# Mutations in a minibinder against an ArsR-type protein

The target is an HTH arsR-type domain-containing protein from Bacteroidota.

Target sequence: MKPLLSRVEAQQLDRAAAMLKVLSHPKRLAIVDLLGKGKGKDNQLSVTDIYQALDLPQAIASQHLITLKDRGVLKSTKVGTKIYYSLAVPQLLKVIDTLEDYSGKV

Starting binder sequence: SPEEEDEAAVDKFAKDQFQTLEENPDIDTGDESLFKQIVKNMSQIFGEEKGWSDEEIRKKAREVLEKVKAKKAKKAAQ

All structures and outcomes here are computed predictions, untested by experiment.

## Variant 1

What happens when the starting binder takes two aromatic mutations, Asn24 to Tyr and Asn41 to Phe?

Result: The modelled interaction gets weaker. Originally, Asn24 in a binder loop hydrogen-bonds to target Arg28, while Asn41 in helix 2 bonds to target Ser62 and the Ala59 backbone. Bulky rings may disrupt these links, but the variant has no reliable bound structure to confirm it.

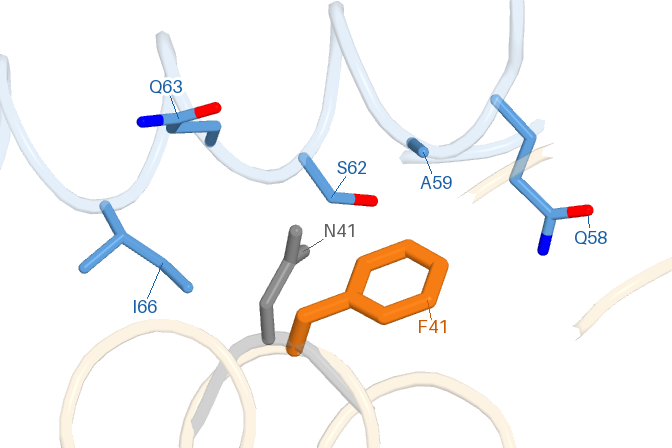
Binder Asn41 (gray) to Phe (orange), with target residues including Ala59, Ser62 and Gln63 in blue. Each close-up shows one of several predicted models, with close polar atoms joined by dashes; some don't hold up in repeat predictions, and the text doesn't count them.

## Variant 2

How does the starting design respond to Thr20 to Leu plus Gln44 to Met?

Result: It is predicted to bind more weakly. Thr20, in binder helix 1, lies against target Gln63. Gln44, in helix 2, nestles among target Val47, Ile66, Ile83 and Tyr85, hydrogen-bonding to Ser62 and Tyr85. The new contacts are uncertain, and this pairing cannot separate the two effects.

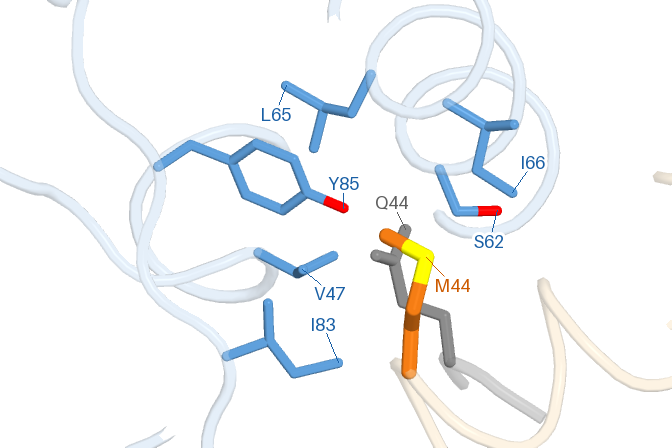
Gln44 to Met, with target Val47, Ser62, Ile66 and Tyr85.

## Variant 3

What does Gln44 to Met do alone?

Result: The predicted effect is negative. Methionine is about as long as glutamine but lacks its amide. Although its placement is unresolved, this suggests that hydrophobic contact cannot replace the hydrogen bonds to target Ser62 and Tyr85.

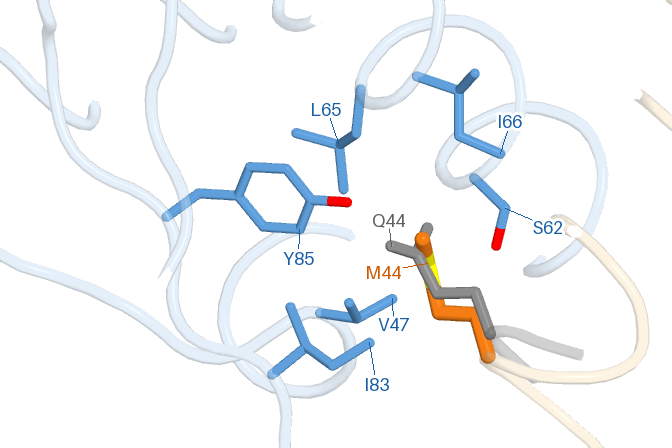
Gln44 to Met, with target Ser62, Leu65, Ile83 and Tyr85.

## Variant 4

What follows from combining Asn24 to Gln, Asn41 to His, Gln44 to Leu and Glu49 to Gln?

Result: The set is predicted to destabilize the complex, so the starting design remains the current lead. All four original residues make hydrogen bonds, including one from Glu49 in binder helix 2 to target Gln58. Disturbing them is a plausible cause, though the variant cannot be placed with confidence.

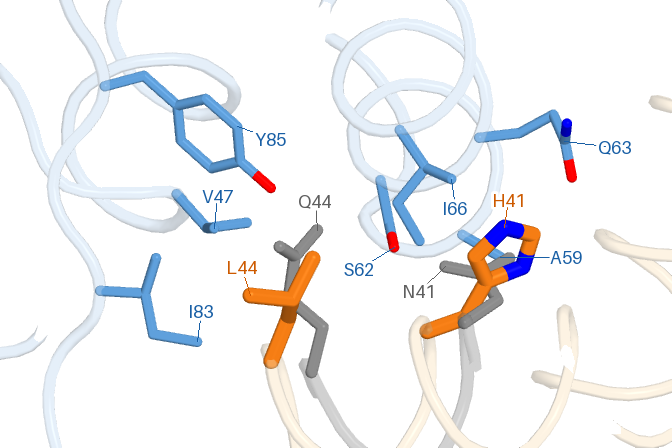
Gln44 to Leu and Asn41 to His, with target Ala59, Ser62 and Tyr85.

## Variant 5

How do Asp16 to Glu and Lys40 to Ile affect the complex?

Result: The modelled interaction gets much stronger, and both mutations enter the current lead. In binder helix 1, Asp16 only touches target Ala59; glutamate, one carbon longer, also reaches Pro57 and hydrogen-bonds to the Ala59 backbone. In helix 2, Ile40 keeps lysine's contact with target Ile66 but gives up the salt bridge to Asp70. The added reach may explain the gain, but the two mutations are not separated here.

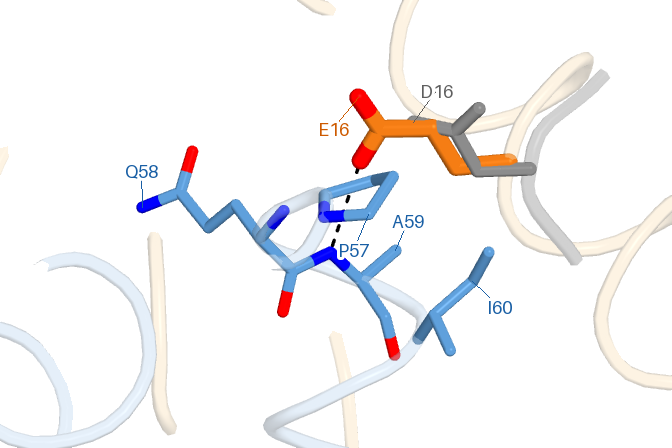
Asp16 to Glu, with target Pro57, Gln58, Ala59 and Ile60.

## Variant 6

What if the current lead receives Asn41 to Gln and Ile45 to Lys?

Result: It is predicted to bind far more weakly, with no dependable bound arrangement. Ile45, in binder helix 2, rests against target Gln58, Ala59 and Ser62. Lysine would bring a charge to that close contact, while a longer amide at binder position 41 may overshoot asparagine's hydrogen-bond partners.

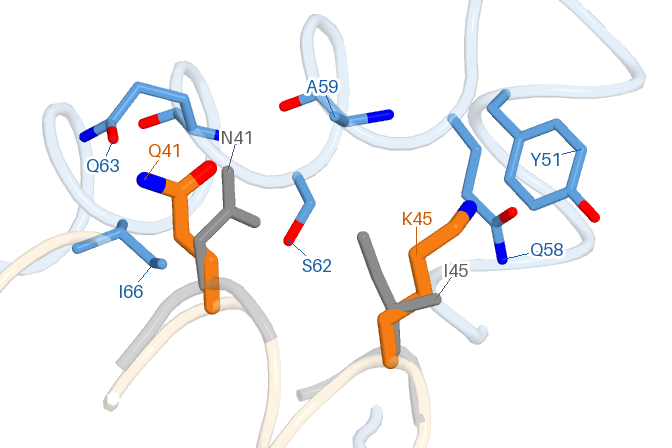
Asn41 to Gln and Ile45 to Lys, overlaid on the earlier design's pose, with target Gln58, Ala59 and Ser62.

## Variant 7

What is the effect of Asn41 to Leu by itself?

Result: The predicted effect is strongly negative. Leucine is close to asparagine in size, but its side chain cannot hydrogen-bond to target Ser62 or the Ala59 backbone. Its own contacts are unclear, yet the comparison suggests that this position depends on polar bonds.

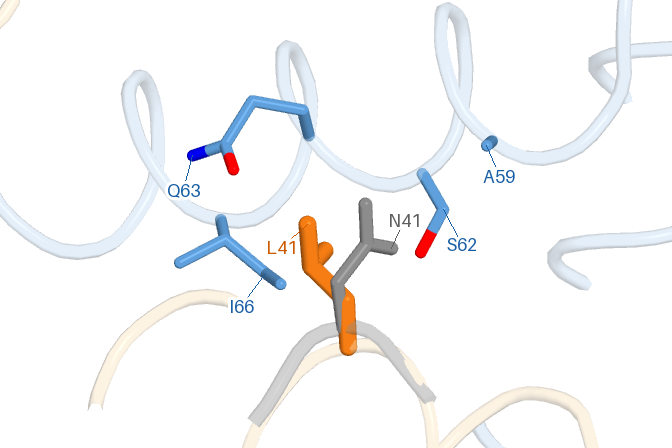
Asn41 to Leu, overlaid on the earlier design's pose, with target Ala59, Ser62, Gln63 and Ile66.

## Variant 8

How does the binder fare with Glu49 to Ile?

Result: The modelled interaction gets much weaker, leaving the binder's position in doubt. Glu49 hydrogen-bonds to target Gln58, which a branched hydrocarbon side chain cannot do. Losing that bond probably contributes.

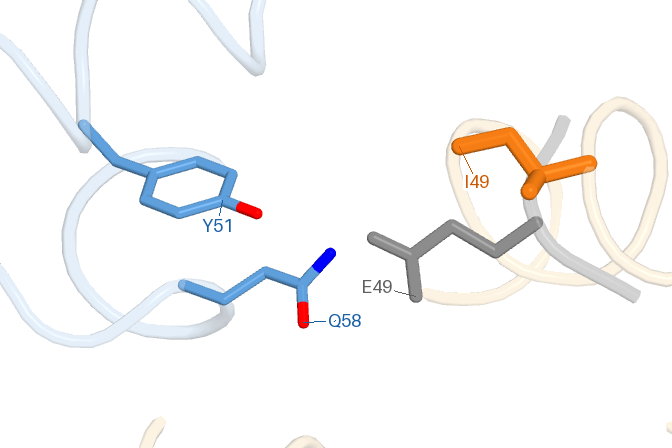
Glu49 to Ile, overlaid on the earlier design's pose, with target Tyr51 and Gln58.

## Variant 9

What comes of Gly47 to Val in binder helix 2?

Result: The mutation is predicted to stabilize the complex and is carried forward. Glycine makes no consistent target contact, whereas valine leans against Thr81 in a target loop, and this added packing may explain the gain. Elsewhere, binder Asn41 trades its bond to the target Ala59 backbone for one to Gln63 and leaves Ile66, while binder Ile45 loses touch with target Ala59.

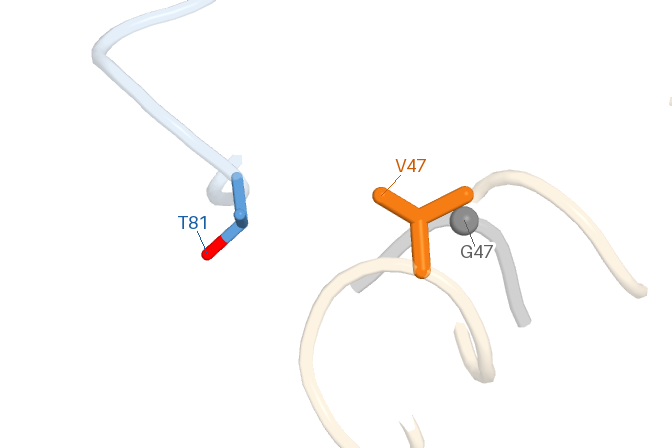
Binder Gly47 to Val, with target Thr81.

## Variant 10

Which way do Glu16 to Leu and Asn41 to Ser shift the prediction?

Result: The variant is predicted to bind much more weakly. In the current lead, Glu16 bonds to the target backbone at Gln58 and Ala59, and Asn41 to target Ser62 and Gln63. Leucine cannot make such bonds and serine may be too short, although no trustworthy structure emerges.

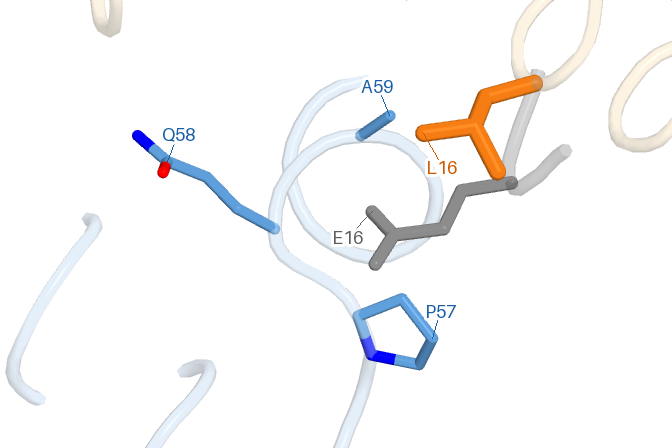
Glu16 to Leu, with target Pro57, Gln58 and Ala59.

## Variant 11

What happens with Gln19 to Met and Gln44 to Val?

Result: The pair is predicted to destabilize the complex severely. Gln19, in binder helix 1, contacts target Ile60, which methionine could in principle also do. Valine at binder position 44 lacks the reach and the amide to link target Ser62 and Tyr85. That may matter, but neither new side chain can be located reliably.

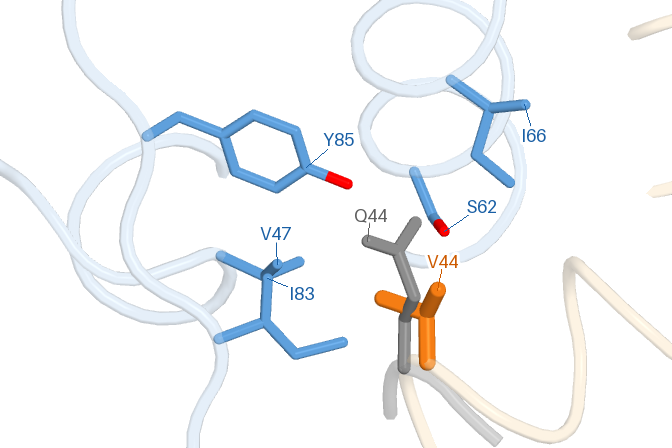
Gln44 to Val, with target Val47, Ser62, Ile83 and Tyr85.

## Variant 12

How do Gln19 to Met, Glu23 to Gln, Gln44 to Trp and Ile45 to Gln act together?

Result: The modelled interaction gets far weaker. Neutralizing Glu23 in binder helix 1 removes its salt bridge with target Lys27. Tryptophan may crowd the site that binder Gln44 fills, and replacing Ile45 may loosen packing against target Tyr51 and Gln58. With four mutations and an uncertain structure, the cause stays open.

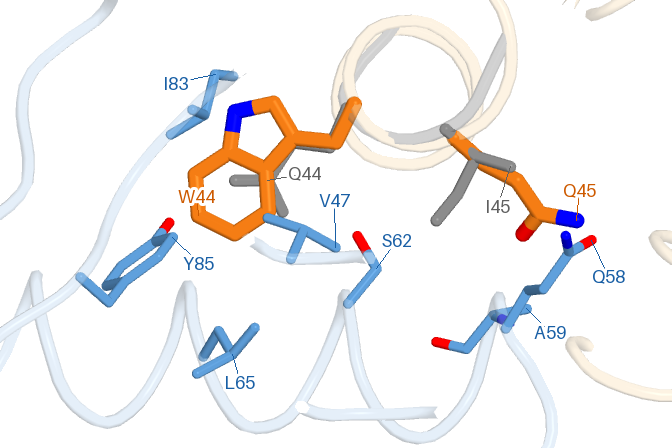
Gln44 to Trp and Ile45 to Gln, overlaid on the earlier design's pose, with target Gln58, Ser62 and Tyr85.

## Variant 13

What about Phe13 to Ser, Ile27 to Val, Ile40 to His and Glu48 to Ser?

Result: The predicted effect is large and negative. In the current lead, Phe13 in helix 1 touches target Ala59, and loop residue Ile27 touches target Gln63. In helix 2, Ile40 meets target Ile66, while Glu48 lies along target Thr81 and Lys82 and bonds to Thr48. Three side chains shrink, so lost packing is plausible, though the resulting contacts are unknown.

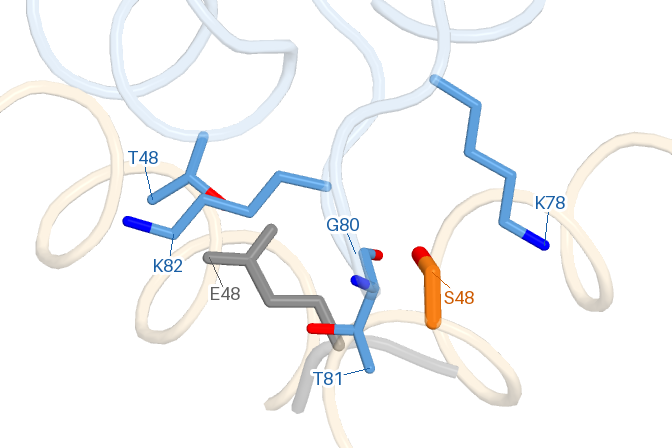
Glu48 to Ser, overlaid on the earlier design's pose, with target Thr48, Thr81 and Lys82.

## Variant 14

How does the binder respond to Thr20 to Leu, Ile40 to Lys, Val47 to Gln and Lys72 to Arg?

Result: It is predicted to bind more tightly and becomes the current lead. Leu20 keeps threonine's contacts with target Ile60 and Gln63, offering more nonpolar surface, but drops Ala59. Lys40 restores the salt bridge to target Asp70 while still touching Ile66. Binder Gln47 leaves target Thr81 and only grazes Lys78, and position 72 in helix 3 has no lasting target contact either way.

Elsewhere, binder Asn24 switches its bond from target Arg28 to His25, and binder Gln37 replaces Ile27 against target Gln63. Binder Asn41 regains its bond to the target Ala59 backbone, while Glu23 loses packing with target Lys27 but keeps the salt bridge. No single mutation can take the credit.

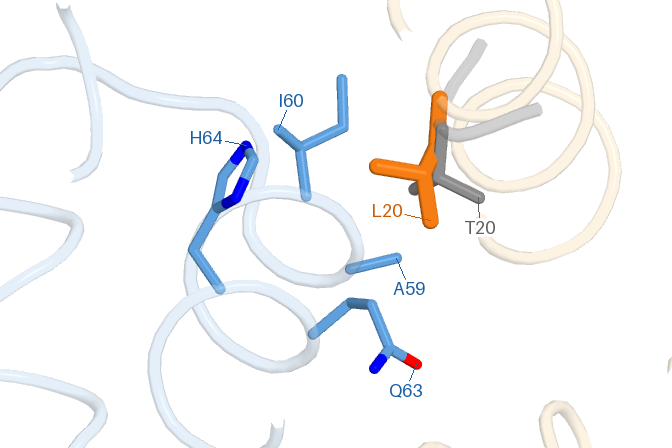
Thr20 to Leu, with target Ala59, Ile60, Gln63 and His64.

## Variant 15

What does Glu16 to Asp do alone?

Result: The modelled interaction gets weaker. Aspartate still touches target Pro57 but loses the Ala59 contact and the backbone bonds to Gln58 and Ala59. Binder Ile45 also slips off target Ala59. Since the charge is unchanged, glutamate's length appears to be what matters.

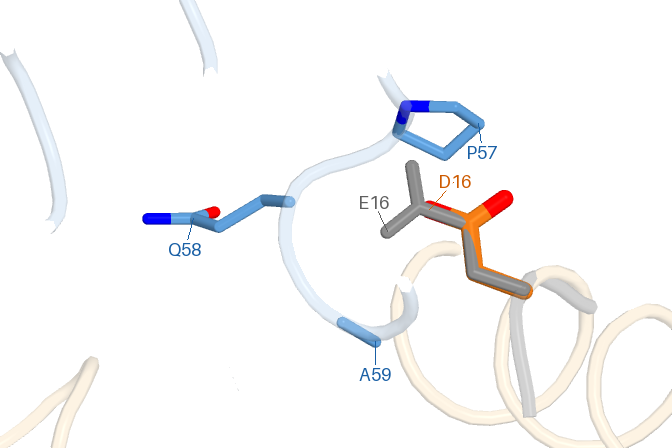
Glu16 to Asp, with target Pro57, Gln58 and Ala59.

## Variant 16

What follows from Lys40 to Glu with Asn41 to Phe?

Result: Much weaker binding is predicted, and the bound geometry is unsettled. Glutamate would face target Asp70 with a like charge, and phenylalanine cannot keep asparagine's bonds to target Ala59 and Ser62. Either or both could be responsible.

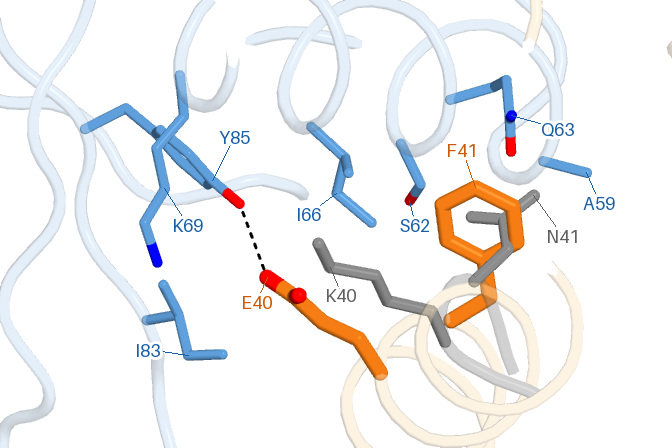
Asn41 to Phe and Lys40 to Glu, with target Ser62, Ile66 and Lys69.

## Variant 17

How do Glu16 to Asp, Leu20 to Gln, Gln37 to Arg and Asn41 to Asp combine?

Result: They are predicted to destabilize the complex greatly. Besides shortening Glu16, they make binder position 20 polar beside target Ile60 and add charges where Gln37 and Asn41, in helix 2, meet target Gln63. Asp41 also lacks asparagine's hydrogen-bond donor. Without a credible bound structure, these remain possible explanations.

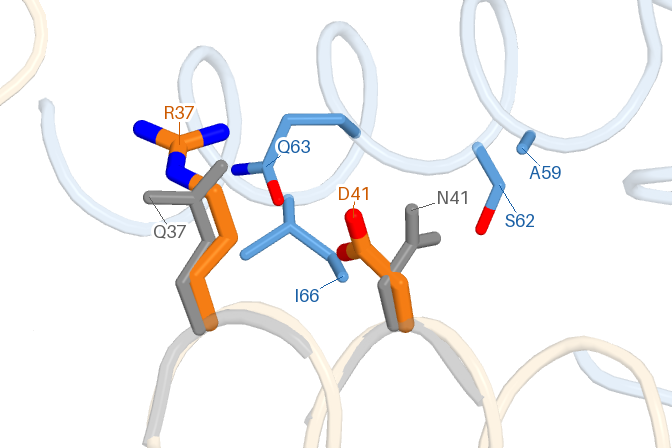
Asn41 to Asp and Gln37 to Arg, overlaid on the earlier design's pose, with target Ala59, Ser62 and Gln63.

## What the predictions favor

Variant 14 is the best overall and is predicted to bind far more tightly than the start, from which it differs by Asp16 to Glu, Thr20 to Leu, Gly47 to Gln and Lys72 to Arg.

Final binder sequence: SPEEEDEAAVDKFAKEQFQLLEENPDIDTGDESLFKQIVKNMSQIFQEEKGWSDEEIRKKAREVLEKVKAKRAKKAAQ

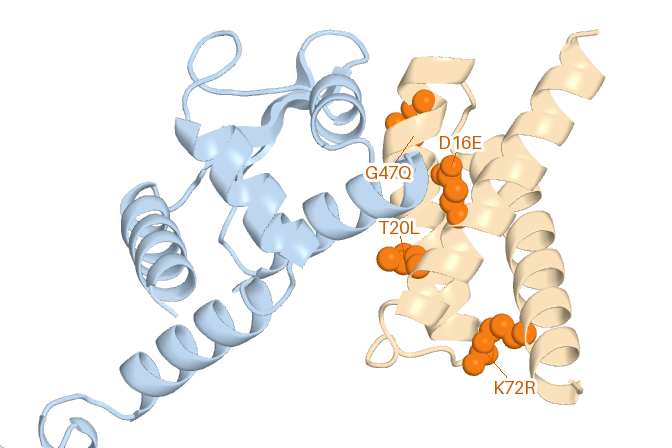
The final complex, with the target pale blue, the binder pale orange and side chains that differ from the start as orange spheres.

The predictions favor polar side chains of well-matched length along the target stretch from Pro57 to Ile66. Single mutations support four binder residues: Glu16 for the target backbone at Gln58 and Ala59, Asn41 for target Ala59 and Ser62, Gln44 for target Ser62 and Tyr85, and Glu49 for target Gln58.

With less direct support, the models favor nonpolar packing from binder Phe13, Leu20 and Ile45 around target Ala59 and Ile60, flanked by binder Glu23 and Lys40 opposite target Lys27 and Asp70. The Lys40 salt bridge appears optional. At binder position 47, valine is preferred to glycine, and glutamine is compatible with the best design.

Above all, the predictions argue against shortening binder Glu16 or exchanging the hydrogen-bonding side chains at positions 41, 44 and 49 for hydrophobic ones.